# Reading a nanobody interface, one edit at a time

The starting design is a 123-residue nanobody modelled against a TerB family tellurite resistance protein from Aureibaculum, possibly a single domain of it.

Target sequence: MENKEPNWTKNELKIYILLLCANADSKIKKKELKLIKSSADPTTFKPIYKEFKNDDEDTRFDKIEYVIGKHEYTHEELNDLKRDVFKIFNSDDKFVTNERYLEKVLDNILY

Starting nanobody: QVQLVESGGGLVQAGGSLRLSCAASGRDFSSYSFGWFRQAPGKERESVAAISRGGALTHYADSVKGRFTISRDNSKNTVYLQMNSLKPEDTAVYYCAATSGLRYYEAEDYSYWGQGTQVTVSS

Predicted structure:
Amino acid sequence: MENKEPNWTKNELKIYILLLCANADSKIKKKELKLIKSSADPTTFKPIYKEFKNDDEDTRFDKIEYVIGKHEYTHEELNDLKRDVFKIFNSDDKFVTNERYLEKVLDNILY
Amino acid sequence: QVQLVESGGGLVQAGGSLRLSCAASGRDFSSYSFGWFRQAPGKERESVAAISRGGALTHYADSVKGRFTISRDNSKNTVYLQMNSLKPEDTAVYYCAATSGLRYYEAEDYSYWGQGTQVTVSS
Repeated sequence: MENKEPNWTKNELKIYILLLCANADSKIKKKELKLIKSSADPTTFKPIYKEFKNDDEDTRFDKIEYVIGKHEYTHEELNDLKRDVFKIFNSDDKFVTNERYLEKVLDNILY
Repeated sequence: QVQLVESGGGLVQAGGSLRLSCAASGRDFSSYSFGWFRQAPGKERESVAAISRGGALTHYADSVKGRFTISRDNSKNTVYLQMNSLKPEDTAVYYCAATSGLRYYEAEDYSYWGQGTQVTVSS
């Protein structure tokens, strides 16, 4: 249970964010997992997924905020990230507090 | 808005320990990241430690790693700095700082500052 500063690329951060969104109801659907896997090879996806499973909720949000603050994103890159996040939210018909919180955090960062 | 008041400073012999407290008053303690900074006379202020708003990530200056521990207690609206194995070079005024912004890496990222508490380590 080590709380280490993540040193993720933009793609690794995207994978982690998508996993968080897909896991909003504590279960990632097969359709969502396939979508996330298609954006990375196994050498990138497997370590990020393992880290995600070992992290609790506070850790997940802290890591995302930390890494987003370390990168510089263009407007286009932020829009692409937001669009990919909303694909996951729209594939889940249930609304949960964690999804609202993450969306709010991303909006504050993206704008 | 948040107001910060540090306490727990004092005079201690080398090798000793102190625990600093930073009491935060105002709303939304859990929405802030916190840092401890220090400044010795004639020197620039330097970062000592920082803690994320969720409490899960901590950061330390190399000079204090393994000796100092930052923590937060949301039920008491308080941030702590446990300082062990103190050295004369740790002598400084220690400041607590808070930010609601995304970044909490440098002093310039912080909007709210306490008045400081003196720590003096004698040989």

All structures and binding effects here are computed predictions, not measurements. Numbering runs sequentially along each chain rather than following an antibody scheme.

The nanobody rests two loops on a helical stretch of the target. CDR2 gathers around the acidic target residues Asp62 and Glu65, while CDR3 lies along target Glu65, Tyr66, Ile68, Gly69 and Lys70. Each mutant carries one edit to the parent sequence, meaning the best nanobody up to that point.

## Around target Asp62 and Tyr66

What is the expected outcome of p.Ala56Val, in CDR2, relative to the parent sequence?

Result: Binding is likely impaired, so Ala56 stays. The alanine sits against target Thr59 and Asp62, with a backbone hydrogen bond to Asp62. The mutant cannot be placed reliably on the target, perhaps because extra nonpolar bulk suits this polar spot poorly.

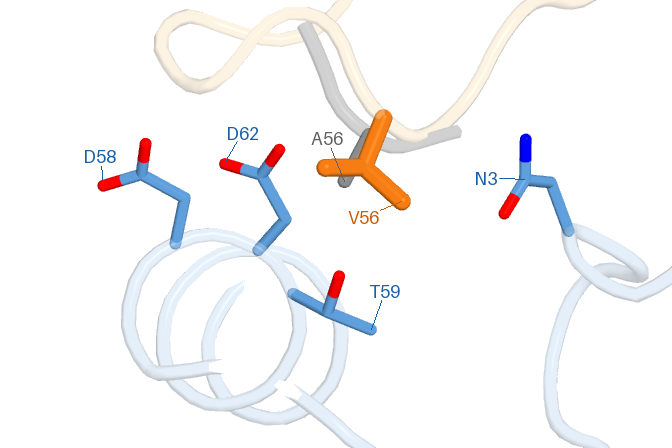
The p.Ala56Val site, with the old side chain in gray, the new one in orange, and target Asn3, Asp58, Thr59 and Asp62 in blue. Each close-up shows one of several predicted models, with close polar atoms joined by dashes; the text follows the consensus of the predictions, so the two can differ.

What happens to binding in the CDR2 mutant p.Gly54Glu?

Result: It likely drops sharply, and the edit is discarded. Binder Gly54 hydrogen-bonds through its backbone to target Asp62, whereas the mutant finds no dependable binding mode. Repulsion is a plausible cause, since glutamate brings negative charge to an already acidic surface.

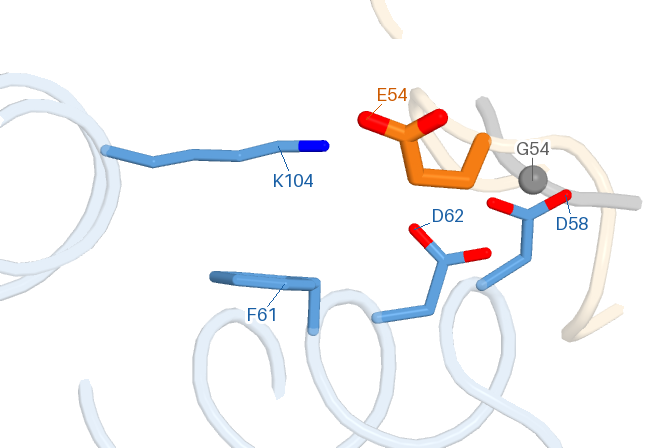
The p.Gly54Glu site with target Asp58, Phe61, Asp62 and Lys104.

Is it correct to say that the CDR3 mutant p.Tyr104Arg outperforms the parent sequence in predicted binding?

Result: No, it is predicted to fall far short, and the parent sequence stands. Binder Tyr104 leans on target Tyr66. With arginine the arrangement of the complex becomes uncertain, suggesting that a flexible, charged chain cannot replace this contact between aromatic residues.

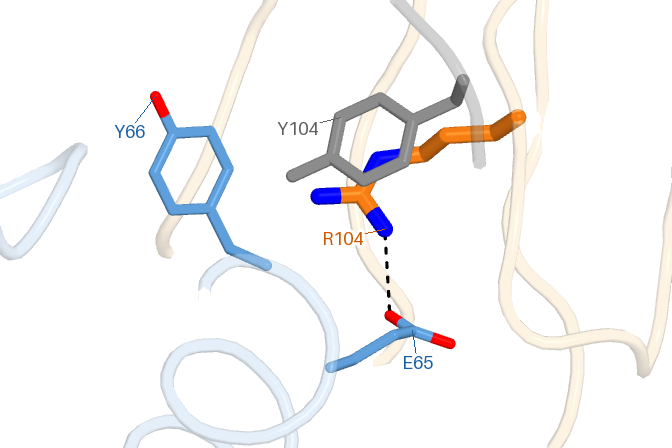
The p.Tyr104Arg site with target Glu65 and Tyr66.

Would you expect p.Ser52Gly, in CDR2, to destabilise the complex?

Result: Yes, it is likely much less stable, so Ser52 remains. The serine both touches and hydrogen-bonds to target Asp62. Glycine removes the hydroxyl and makes the loop more flexible, and either change might explain why no convincing complex emerges.

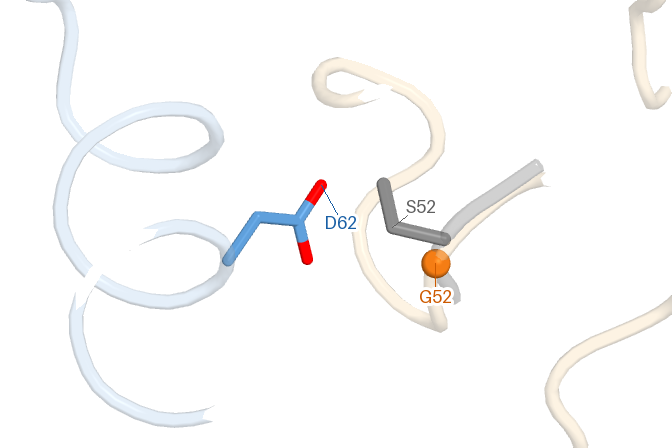
The p.Ser52Gly site with target Asp62.

Would you expect p.Leu57Asn, also in CDR2, to loosen the nanobody's hold?

Result: Yes, the predicted hold loosens greatly, and the edit is dropped. Binder Leu57 nestles against target Asp62, Lys63 and Tyr66. The mutant has no well-defined placement; the polar amide probably cannot match leucine's fit against an aromatic ring and the hydrocarbon portion of a lysine.

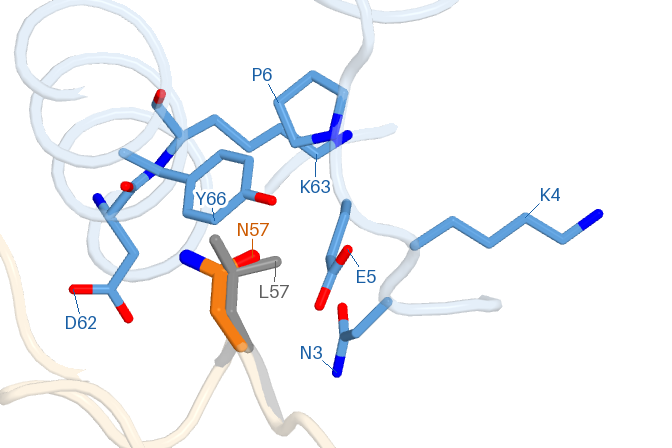
The p.Leu57Asn mutant laid onto the earlier design's pose, with target residues including Asp62, Lys63 and Tyr66.

Which word fits predicted binding for the CDR2 mutant p.Gly55Gln: stronger or weaker?

Result: Weaker, the prediction says, so Gly55 stays. Both residues make a backbone hydrogen bond to target Asp62, so the contacts do not explain the loss. The loop may need a backbone shape that glycine adopts more easily.

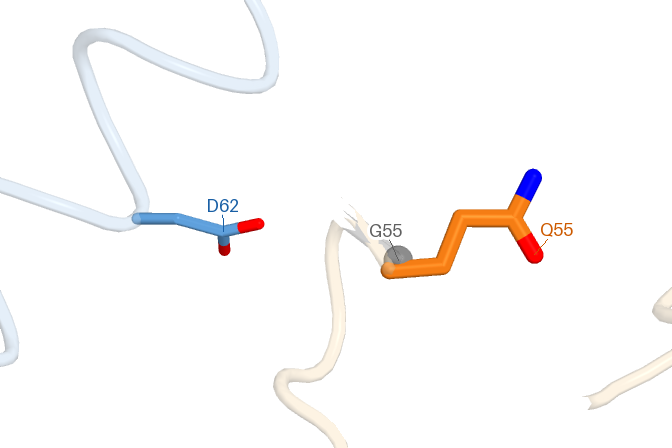
The p.Gly55Gln site with target Asp62.

## CDR3 beside target Gly69

How is p.Tyr105Phe expected to bind relative to the parent sequence?

Result: Binding is likely improved, and this mutant becomes the parent sequence. Binder Tyr105 lies against target Tyr66, Gly69 and Lys70 and hydrogen-bonds to the Tyr66 backbone. Phenylalanine keeps the packing and gives up the bond. The ring therefore seems to be the useful part, while the hydroxyl may cost more to strip of water than its bond repays.

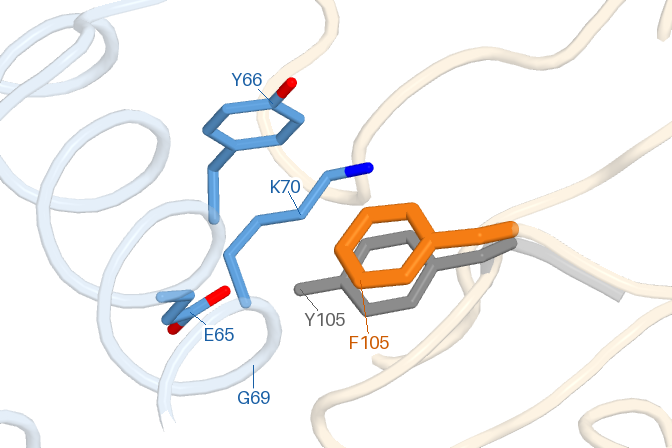
The p.Tyr105Phe site with target Glu65, Tyr66, Gly69 and Lys70.

What happens to binding with p.Arg103His?

Result: It likely goes down steeply, so Arg103 is retained. The arginine touches target Gly69 and hydrogen-bonds to its backbone; histidine keeps only the touch. Being shorter and mostly uncharged, histidine may also lack the reach and electrostatic attraction that arginine offers an acidic target surface.

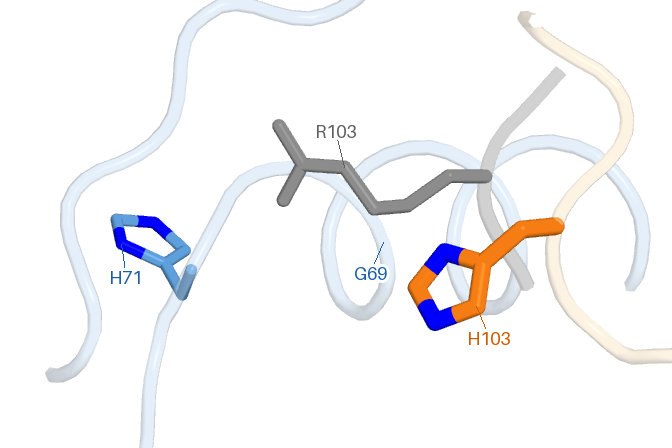
The p.Arg103His site with target Gly69 and His71.

## CDR2 at the acidic patch

Is it correct to say that p.Gly54Arg outperforms the parent sequence in predicted binding?

Result: Yes, it is predicted to bind better, and the edit is carried forward. Binder Arg54 preserves glycine's backbone hydrogen bond to target Asp62, adds packing against Asp58, Phe61 and Asp62, and forms salt bridges with Asp62 and Glu65. There is evidently room for a long side chain, which supports charge as the reason glutamate fares badly here.

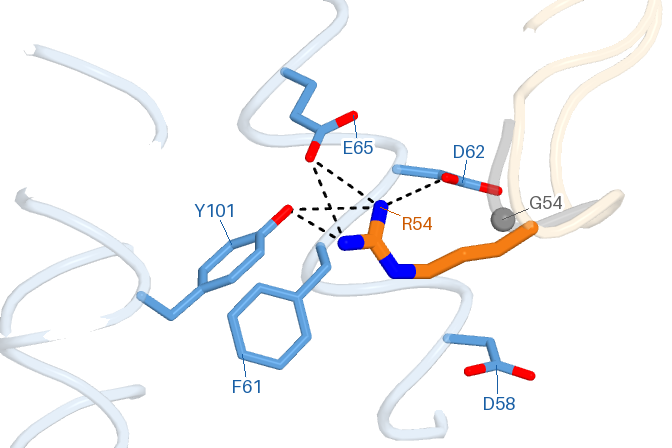
The p.Gly54Arg site with target Asp58, Phe61, Asp62, Glu65 and Tyr101.

## Loop positions outside the contact surface

Would you expect p.Ser33Ala, in CDR1, to destabilise the complex?

Result: No, stability likely stays about the same, and the parent sequence is kept. Neither serine nor alanine makes a lasting contact with the target here, so the lost hydroxyl appears to matter little.

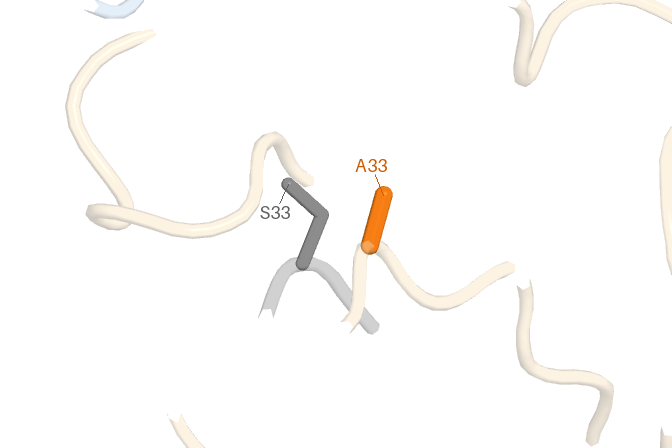
The p.Ser33Ala site, with no target residue near enough to draw.

Would you expect p.Ala107Leu, in CDR3, to loosen the hold on the target?

Result: No, the predicted hold tightens, and the edit joins the parent sequence. Neither residue consistently touches the target, but contacts shift elsewhere. Binder Leu57 picks up target Asn3 and Glu5, and binder Leu102 gains contact with target Gly69. Meanwhile, binder Arg103 loses its hydrogen bond to that glycine's backbone, and binder Phe105 no longer touches the glycine. Leucine may act indirectly by adjusting how the loop sits, although these mixed changes do not establish a cause.

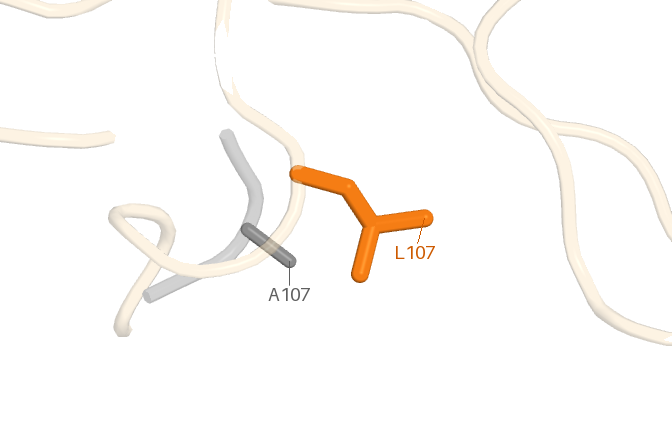
The p.Ala107Leu site, with no target residue near enough to draw.

## The CDR2 face, the helix and the target's N-terminal loop

Which word fits predicted binding for p.Ala56Thr: stronger or weaker?

Result: Neither; it is predicted to be about equal, so Ala56 stays. Threonine retains the contact with target Thr59 and the backbone bond to Asp62, trades packing against Asp62 for Asp58, and adds a hydrogen bond to Asp62. It resembles valine in shape, so its hydroxyl may offset a cost of branching that valine cannot.

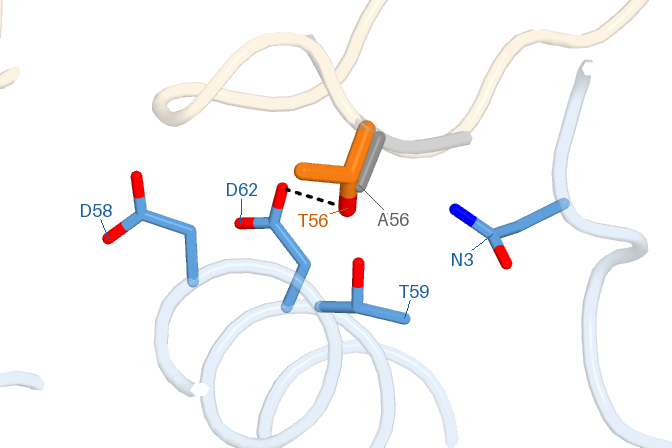
The p.Ala56Thr site with target Asn3, Asp58, Thr59 and Asp62.

What is the expected outcome of p.Leu57Glu relative to the parent sequence?

Result: Binding is likely severely impaired, and the edit is discarded. Binder Leu57 now spans target Asn3 and Glu5 in the loop and Asp62, Lys63 and Tyr66 in the helix. The mutant yields no trustworthy complex. As with asparagine, lost hydrophobic packing is the probable cause, perhaps compounded by repulsion from nearby acids.

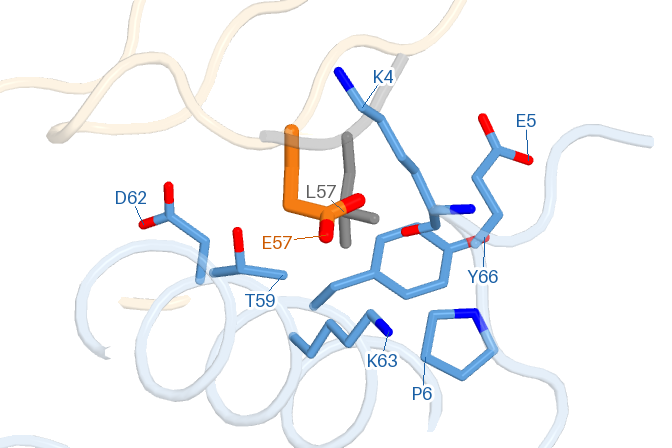
The p.Leu57Glu site with target residues including Glu5, Asp62, Lys63 and Tyr66.

What happens to binding in the p.Arg53Thr mutant?

Result: It likely goes down, so Arg53 remains. Arginine's packing and salt bridge with target Glu65 give way to a hydrogen bond from threonine. Elsewhere, binder Leu57 and Tyr104 lose interactions with target Glu5, and binder Leu102 leaves target Gly69. Binder Arg103 and Phe105 regain their interactions with that glycine, and binder His59 meets target Tyr66, but these gains apparently do not cover the losses.

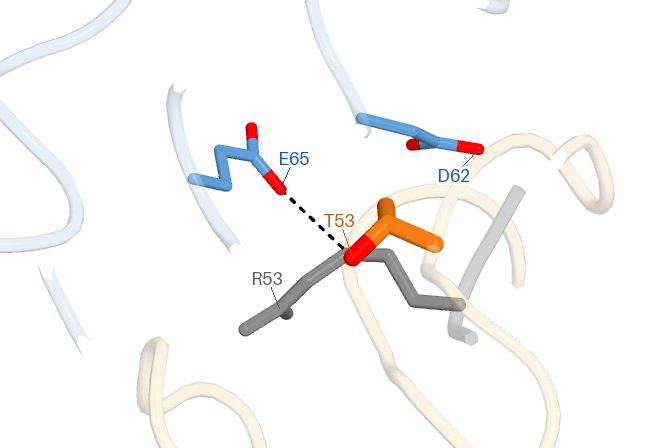
The p.Arg53Thr site with target Asp62 and Glu65.

Is it correct to say that p.Arg54Asp outperforms the parent sequence in predicted binding?

Result: No, it is predicted to underperform by a wide margin, and Arg54 is kept. The edit removes the side chain that pairs with target Asp62 and Glu65 and lies against Asp58 and Phe61, leaving the binding mode unresolved. Aspartate echoes glutamate at this position, strengthening the inference that the patch repels negative charge.

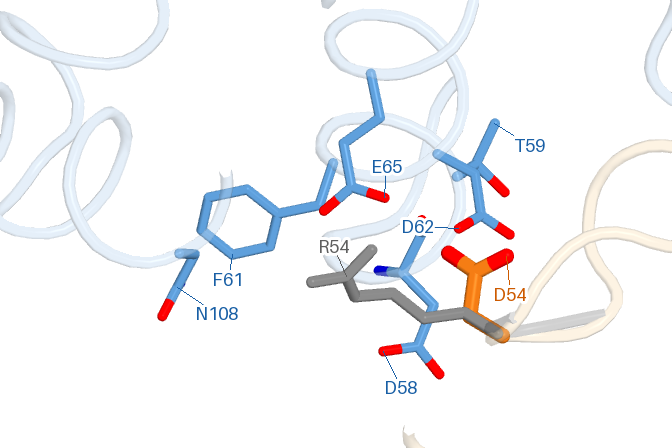
The p.Arg54Asp mutant laid onto the earlier design's pose, with target residues including Asp58, Phe61, Asp62 and Glu65.

Would you expect p.His59Tyr to destabilise the complex?

Result: Yes, it is likely strongly destabilised, and His59 stays. The histidine rests against target Glu5 and hydrogen-bonds to it. The mutant cannot be positioned with confidence, so the cause is uncertain, but tyrosine may be too long to reproduce that geometry.

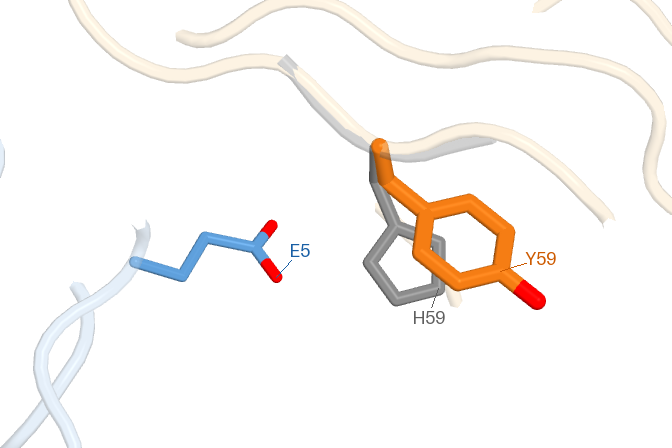
The p.His59Tyr mutant laid onto the earlier design's pose, with target Glu5.

## The whole interface

The best design combines p.Gly54Arg, p.Tyr105Phe and p.Ala107Leu. Its predicted binding is far better than the starting nanobody's, and its interface is modelled with confidence.

Final nanobody: QVQLVESGGGLVQAGGSLRLSCAASGRDFSSYSFGWFRQAPGKERESVAAISRRGALTHYADSVKGRFTISRDNSKNTVYLQMNSLKPEDTAVYYCAATSGLRYFELEDYSYWGQGTQVTVSS

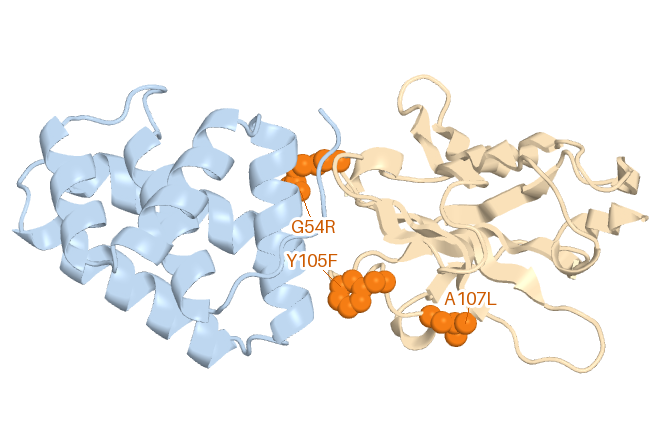
The final complex, with the target in pale blue, the binder in pale orange, and side chains that differ from the start as orange spheres.

The predictions favor positive charge facing the target's acids. Binder Arg53 pairs with target Glu65, Arg54 with Asp62 and Glu65, and, in the final design, Arg103 with Glu72. Target Asp62 also takes hydrogen bonds from binder Ser52 and the backbone of residues 54 to 56. Small residues suit this loop: serine at 52, glycine at 55, and alanine or threonine at 56.

Around target Tyr66, the predictions favor hydrophobic and aromatic packing from binder Leu57, Tyr104 and Phe105, with Leu102 covering the neighbouring helix surface. Binder His59 and Tyr104 hydrogen-bond to target Glu5, while binder Leu107 appears to help from outside the interface.

On the binder, the predictions argue against acids at 54, polar or acidic replacements for Leu57, valine at 56, glutamine at 55, glycine at 52, tyrosine at 59, arginine at 104, and trading Arg53 or Arg103 for shorter, largely neutral side chains.